Target, a MerR-like DNA binding protein from Bacillota (possibly a single domain of it): MSKHITNYKPEDFAGLLNVSVKTLQRWDRDKILIAKRTPTDRRYYTYDQYLEFKGVTNDSNTKNNSC

Starting binder, a 126-residue nanobody (VHH): QVQLVESGGGLVQAGGSLRLSCAVSGRTSSIVWSGWFRQAPGKEREFVAGIRRVRGAKYVADSAKGRFTISRDNAKNSVYLQMDSLKPEDTALYYCAALERGYSASSGIYRSSEYWGQGTQVTVSS

The site combines hydrophobic target residues (Leu17, Trp27, Ile32, Ile34, Phe53) with charged ones (Arg26, Asp30, Glu52). The nanobody meets it with all three CDR loops and part of its framework. Residues are numbered sequentially along each chain, not by an antibody scheme.

All structures and binding effects come from a computational model, and none is measured. Each mutant carries substitutions in the nanobody and is compared with the parent, meaning the best design up to that point.

## Mutant 1

Ser112Ala removes a hydroxyl from a CDR3 residue that only grazes target Trp27. The substitution is computed to be unfavorable. In a shifted pose, Ala112 lies against target Trp27 and Phe53 and forms a backbone hydrogen bond with Leu17. However, binder Trp33 and Arg52 leave target Phe53, and binder Arg101 loses its bond to target Leu17. These losses may outweigh the gains.

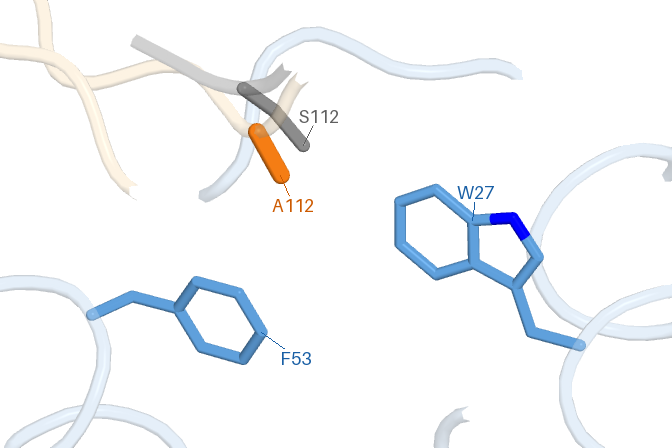
Ser112Ala near target Trp27 and Phe53, with the old binder laid onto the new pose; in all close-ups the old side chain is gray, the new one orange and the target blue. Throughout, dashed lines are the polar contacts of just the one model drawn; only those that persist from model to model count as bonds in the text.

## Mutant 2

Arg101Tyr replaces a CDR3 arginine that hydrogen-bonds to the backbone of target Leu17 and Phe53 and pairs main chains with Val56. This mutant is predicted to bind worse, and it cannot be placed with confidence. In this parent, a rigid ring may be unable to reproduce the arginine's bonds.

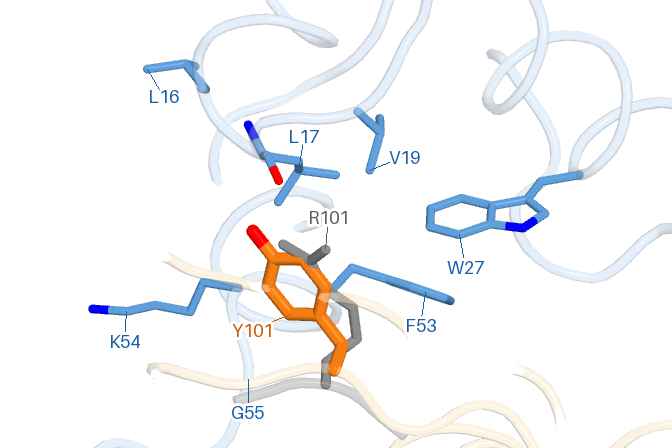
Arg101Tyr overlaid on the parent's pose, near target Leu17, Phe53 and Lys54.

## Mutant 3

Trp33Ile, Arg53Asp and Glu114Tyr alter each of the CDRs. Trp33 rests on target Ile32 and Phe53, Arg53 brushes target Val56, and Glu114 forms a salt bridge with target Arg26 and a hydrogen bond with Trp27. The mutant scores far below the parent and has no reliable pose. Losing either the large ring or the ion pair could be costly, but the effects cannot be separated.

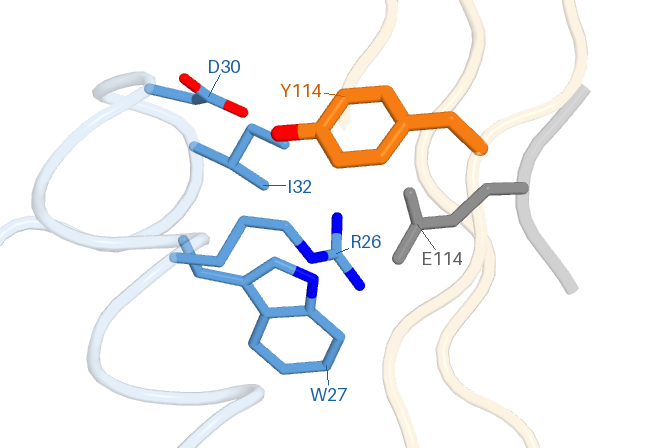
Glu114Tyr overlaid on the parent's pose, near target Arg26, Trp27, Asp30 and Ile32.

## Mutant 4

Tyr103Asn, Ser104Tyr and Ser107Val fall close together in CDR3. Tyr103 shares a backbone hydrogen bond with target Val56, Ser104 lightly touches target Asp59, and Ser107 has no steady partner. The combination is computed to be strongly unfavorable, leaving the binding mode uncertain. Since these side chains make little contact, a change in loop shape is a possible cause.

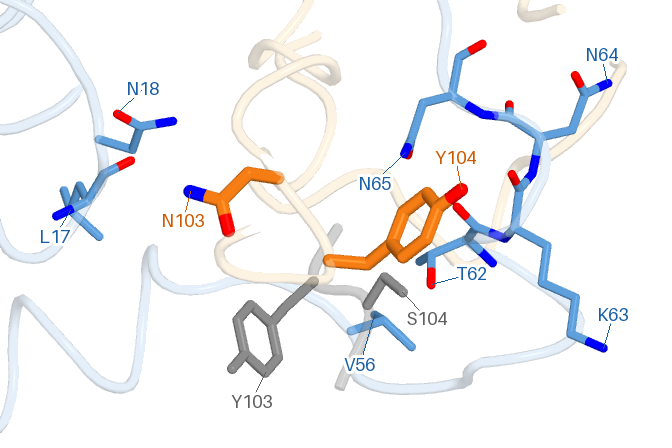
Tyr103Asn and Ser104Tyr overlaid on the parent's pose, near target Leu17, Asn18 and Val56.

## Mutant 5

Arg52Trp puts an aromatic ring in CDR2, where the arginine forms a salt bridge with target Glu52 and leans on Phe53. The mutant scores below the parent, with no dependable pose. Tryptophan cannot keep the ion pair, and in this background it apparently offers too little in return.

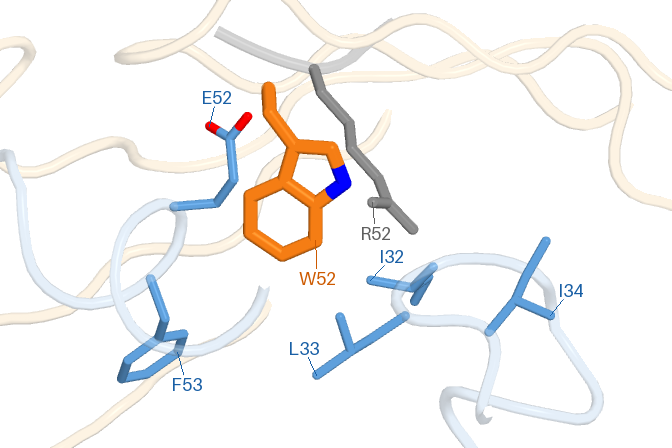
Arg52Trp near target Ile32, Leu33, Glu52 and Phe53.

## Mutant 6

Ser104Ala trims a CDR3 serine that makes only glancing contact with target Asp59. Predicted binding is much worse, and the complex is no longer confidently modelled. The contacts do not explain so large an effect. Because mutant 4 also loses this serine, its hydroxyl may help shape the loop.

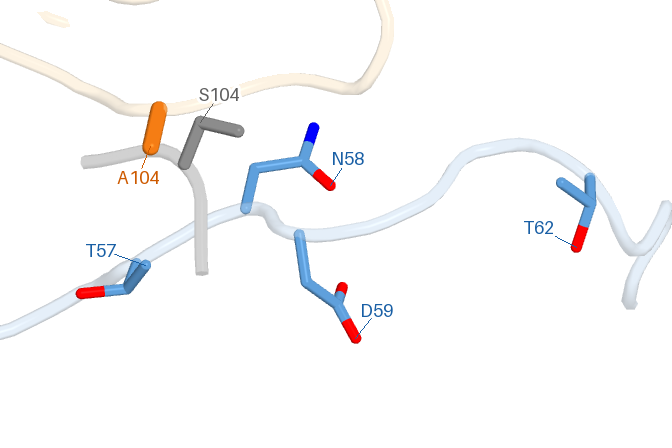
Ser104Ala near target Thr57, Asn58, Asp59 and Thr62.

## Mutant 7

Tyr59Lys replaces a CDR2 ring that covers target Ile34, while Ala105Ser alters a CDR3 residue whose backbone bonds to target Asp59. The pair scores far below the parent and yields no trustworthy pose. Lysine is plausibly a poor cover for isoleucine, especially near the like charge of target Lys31, though Ala105Ser may also contribute.

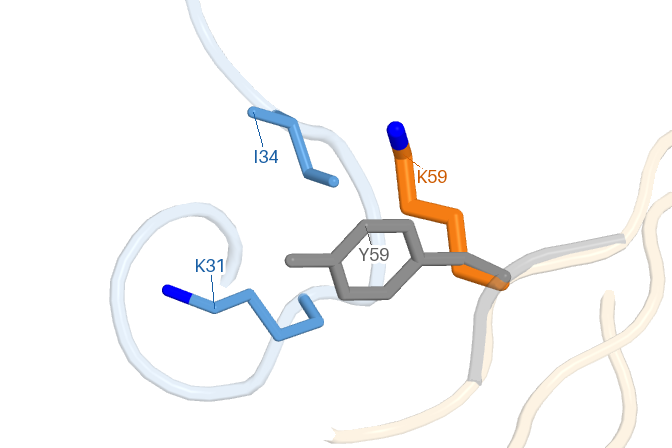
Tyr59Lys overlaid on the parent's pose, near target Lys31 and Ile34.

## Mutant 8

Arg52Trp, Glu100Ala and Arg101Tyr are combined. Arg52 pairs with target Glu52, Arg101 bonds to the target backbone at Leu17, Phe53 and Val56, and Glu100 in CDR3 has no steady contact. This mutant is predicted to bind better and becomes the parent.

The pose shifts. Trp52 now lies against target Leu33, Glu52 and Phe53, while Tyr101 contacts target Leu17 and Phe53 and keeps a bond to the Leu17 backbone. Binder Trp33 withdraws from target Phe53, and Ala100 makes no lasting contact. Each aromatic substitution is unfavorable alone, so the rings may need each other, or the removal of Glu100, to settle around target Phe53.

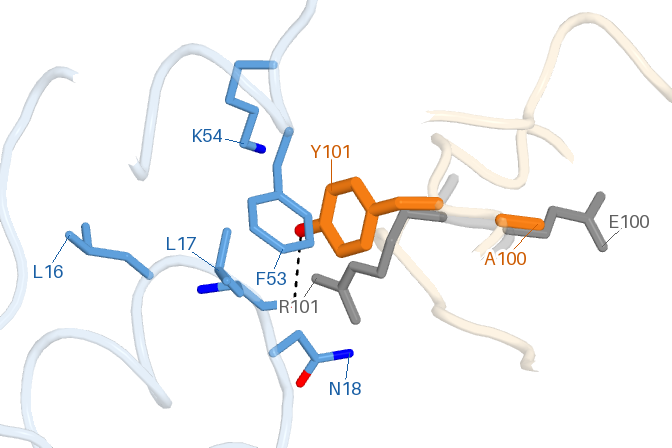
Arg101Tyr and Glu100Ala near target Leu17, Phe53 and Lys54, with the old binder laid onto the new pose.

## Mutant 9

Val54Lys, Arg55Tyr and Tyr101Met affect CDR2 and CDR3. Val54 touches target Glu52 and Gly55, Arg55 forms a salt bridge with target Asp48, and Tyr101 spans target Leu17 and Phe53. Together the substitutions are computed to be unfavorable. Lys54 bonds to the backbone of target Leu51, and Tyr55 rests on target Leu51 and Glu52. Met101 retains target Phe53 but loses Leu17, a plausible cost that is not isolated here.

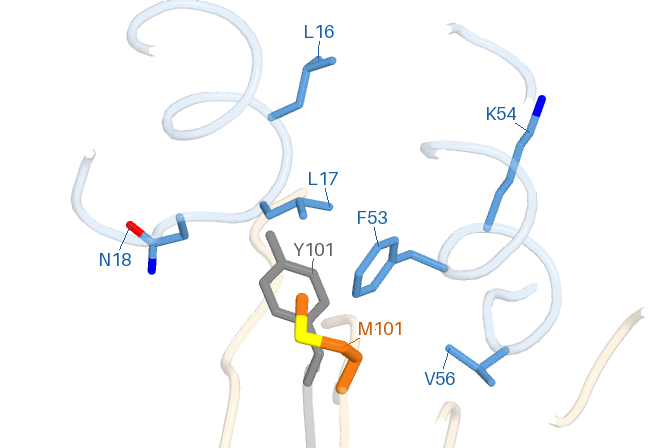
Tyr101Met near target Leu17, Phe53, Lys54 and Val56.

## Mutant 10

Arg55Ser shortens the CDR2 residue that pairs with target Asp48 and bonds through its backbone to Glu52. The mutant scores above the parent and replaces it. Ser55 keeps the backbone bond and adds a side-chain hydrogen bond to target Glu52. A short polar link may be worth more here than a salt bridge that restrains a long, flexible arginine.

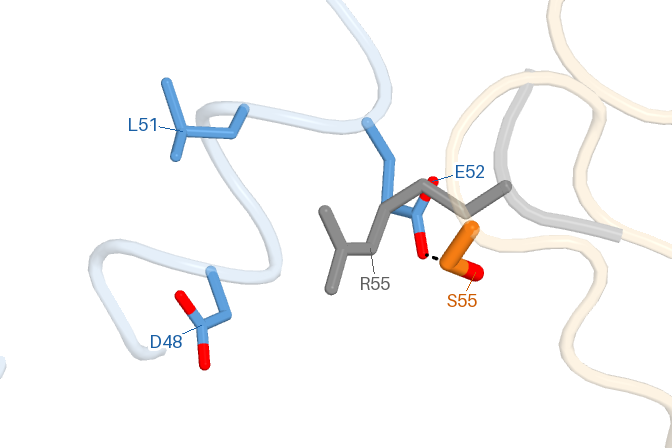
Arg55Ser near target Asp48, Leu51 and Glu52.

## Mutant 11

Arg53Thr changes a CDR2 residue without a steady partner, and Ser55Arg replaces the serine bonded to target Glu52. Binding is predicted to be worse. Arg55 regains the salt bridge to target Asp48, but the side-chain bond to Glu52 disappears, as does binder Val54's contact with it. Thr53 remains unengaged. The result agrees with mutant 10, although the threonine could share responsibility.

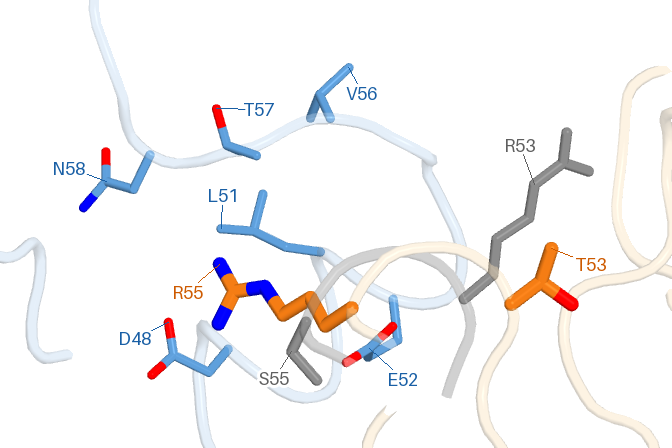
Ser55Arg and Arg53Thr near target Asp48, Leu51, Glu52 and Val56.

## Mutant 12

Ile31Val shortens a CDR1 residue with no lasting target contact, and Leu99Phe enlarges a CDR3 residue seated against target Trp27 and Phe53. The mutant scores far below the parent, and its placement is unreliable. The phenyl ring may fit poorly between the target's aromatic residues, though this pair cannot establish that.

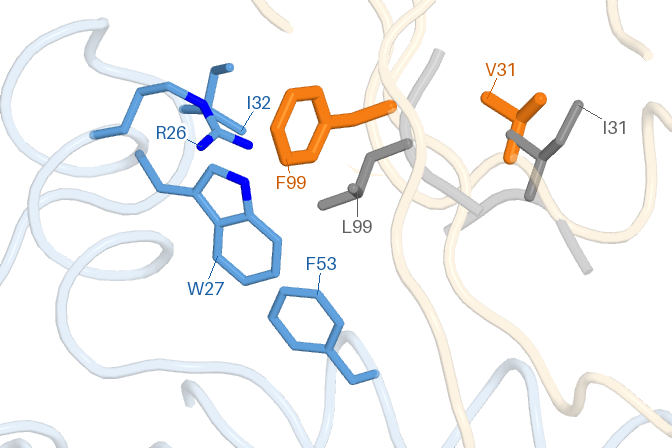
Leu99Phe and Ile31Val near target Arg26, Trp27, Ile32 and Phe53.

## Mutant 13

Trp33Ile, Leu99Asn and Glu114Tyr replace the binder's contacts with target Ile32, with Trp27 and Phe53, and with Arg26 and Trp27, respectively. The set is computed to be highly unfavorable, and no convincing pose emerges. Asparagine brings a polar amide to a hydrophobic patch, but the other two substitutions also occur in mutant 3 and might suffice.

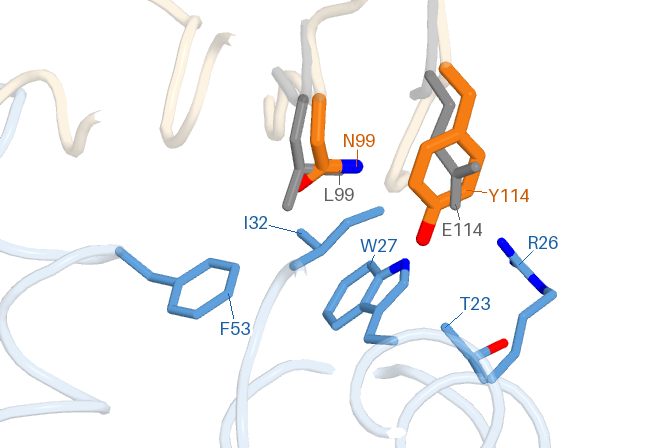
Glu114Tyr and Leu99Asn overlaid on the parent's pose, near target Arg26, Trp27, Ile32 and Phe53.

## Mutant 14

Ile109Lys and Ser112Ala lie in CDR3, where Ile109 skims target Asn18 and Ser112 sits against target Trp27. The pair is computed to be favorable and is carried forward.

Lys109 stays peripheral, while Ala112 contacts target Phe53 and forms a backbone hydrogen bond with Leu17. Binder Leu99 gains target Ile32, and binder Tyr101 moves its hydrogen bond from target Leu17 to Leu16 and reaches Thr57. Ser112Ala is unfavorable in mutant 1, so any benefit probably depends on the remodelled interface or on Lys109.

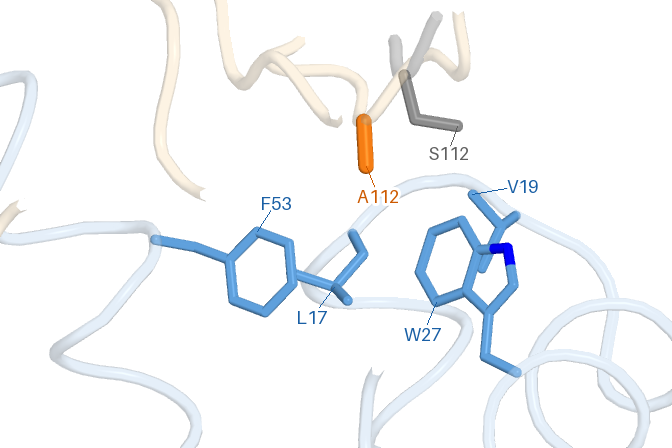
Ser112Ala near target Leu17, Val19, Trp27 and Phe53.

## Mutant 15

Arg27Lys alters a CDR1 residue with no steady contact, and Tyr110Leu replaces a CDR3 ring that now rests on target Thr57. The mutant scores about level with the parent, which is retained. Lys27 is likewise unengaged and Leu110 still reaches target Thr57, suggesting that this contact does not require an aromatic ring.

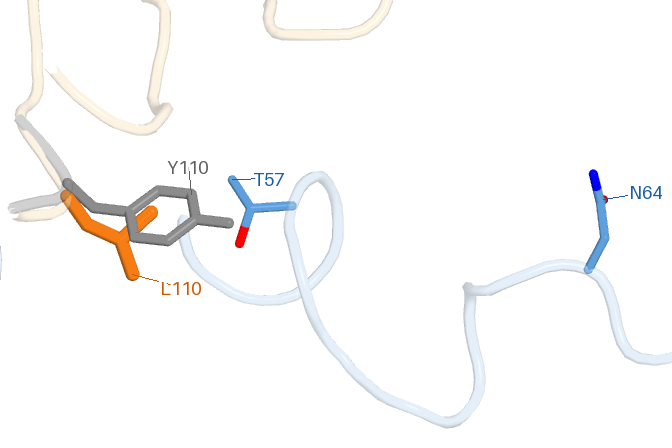
Tyr110Leu near target Thr57 and Asn64.

## Mutant 16

Ser30Ile changes a CDR1 residue at the fringe of target Val56. Ala112Tyr enlarges the residue that bonds to target Leu17 and touches Phe53. Predicted binding is essentially unchanged, and the parent is kept.

In a shifted pose, Tyr112 contacts target Val19, Thr23 and Trp27 and hydrogen-bonds to Thr23 and Arg26, but gives up alanine's contacts. Ile30 finds no steady partner, and binder Leu99 leaves target Ile32. Gains and losses appear to cancel.

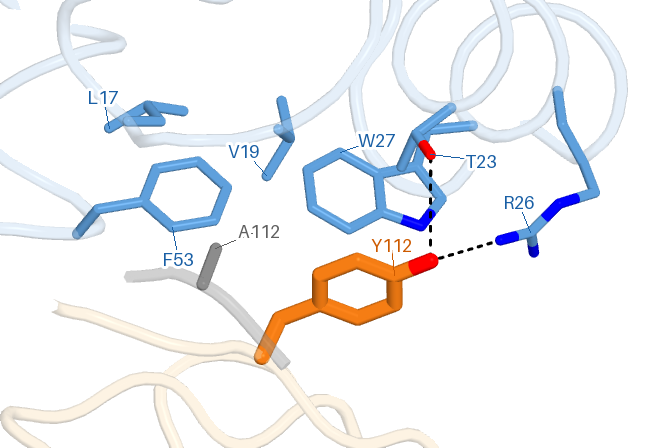
Ala112Tyr near target Leu17, Val19, Thr23, Arg26, Trp27 and Phe53.

## Mutant 17

Leu99Phe is made alone, at a CDR3 position now touching target Trp27, Ile32 and Phe53. The mutant is predicted to bind much worse. Phe99 keeps target Trp27 and Ile32, but both it and binder Ala112 lose target Phe53. The larger, flat side chain probably disrupts the close fit there, which could also account for mutant 12.

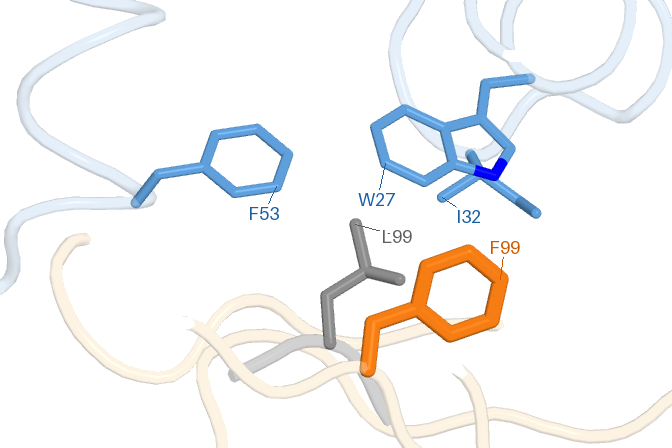
Leu99Phe near target Trp27, Ile32 and Phe53.

## Mutant 18

Trp33Val shrinks the CDR1 residue on target Ile32, and Tyr59Trp enlarges the CDR2 residue on target Ile34. This mutant scores far below the parent and lacks a well-defined pose. Valine may leave a gap, or tryptophan may crowd its neighbors. Neither position is ever changed alone, so the cause remains open.

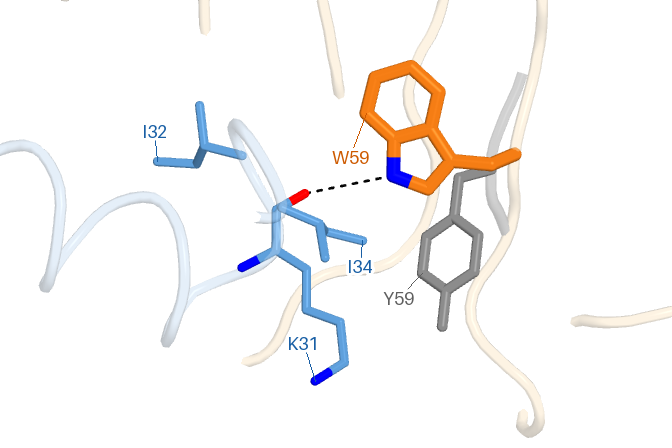
Tyr59Trp near target Lys31, Ile32 and Ile34.

## Final design

The best design is mutant 14, which carries Arg52Trp, Arg55Ser, Glu100Ala, Arg101Tyr, Ile109Lys and Ser112Ala. It is predicted to bind far better than the starting nanobody, with a confidently modelled interface.

Final sequence: QVQLVESGGGLVQAGGSLRLSCAVSGRTSSIVWSGWFRQAPGKEREFVAGIWRVSGAKYVADSAKGRFTISRDNAKNSVYLQMDSLKPEDTALYYCAALAYGYSASSGKYRASEYWGQGTQVTVSS

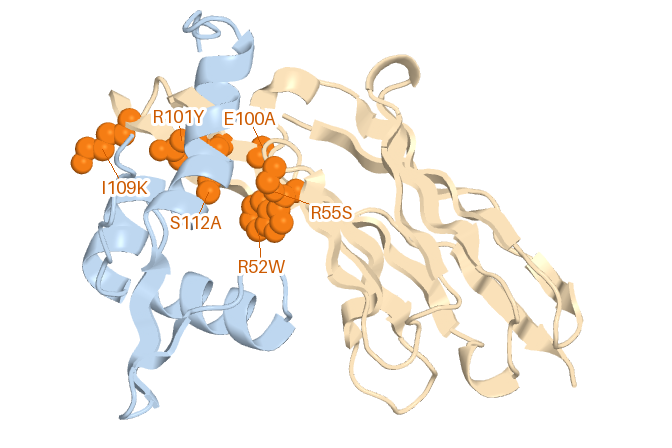
The final complex, with the target pale blue, the binder pale orange and side chains that differ from the start as orange spheres.

## What the predictions favor

The predictions favor close hydrophobic packing around target Phe53, supplied by binder Val32, Trp52, Leu99, Tyr101 and Ala112. Position 99 appears to need a branched aliphatic side chain such as leucine, and phenylalanine is strongly disfavored. The rings at binder positions 52 and 101 help only as a set with Ala100. Ala112 likewise depends on its context, whereas position 110 seems tolerant.

Around this core, the predictions favor short polar links. Binder Ser55 bonds to target Glu52 and is preferred to arginine, while binder Tyr101 and Ala112 bond to the target backbone at Leu16 and Leu17. Binder Glu114 and framework Arg45 complement the charges of target Arg26 and Asp30.

Binder Trp33 and Tyr59, which cover target Ile32 and Ile34, are best left in place along with Glu114. Every mutant altering them scores far below its parent, though always with other substitutions present. Replacing binder Ser104 is also best avoided: even alanine is computed to be strongly unfavorable in the starting design, despite how little the serine touches the target.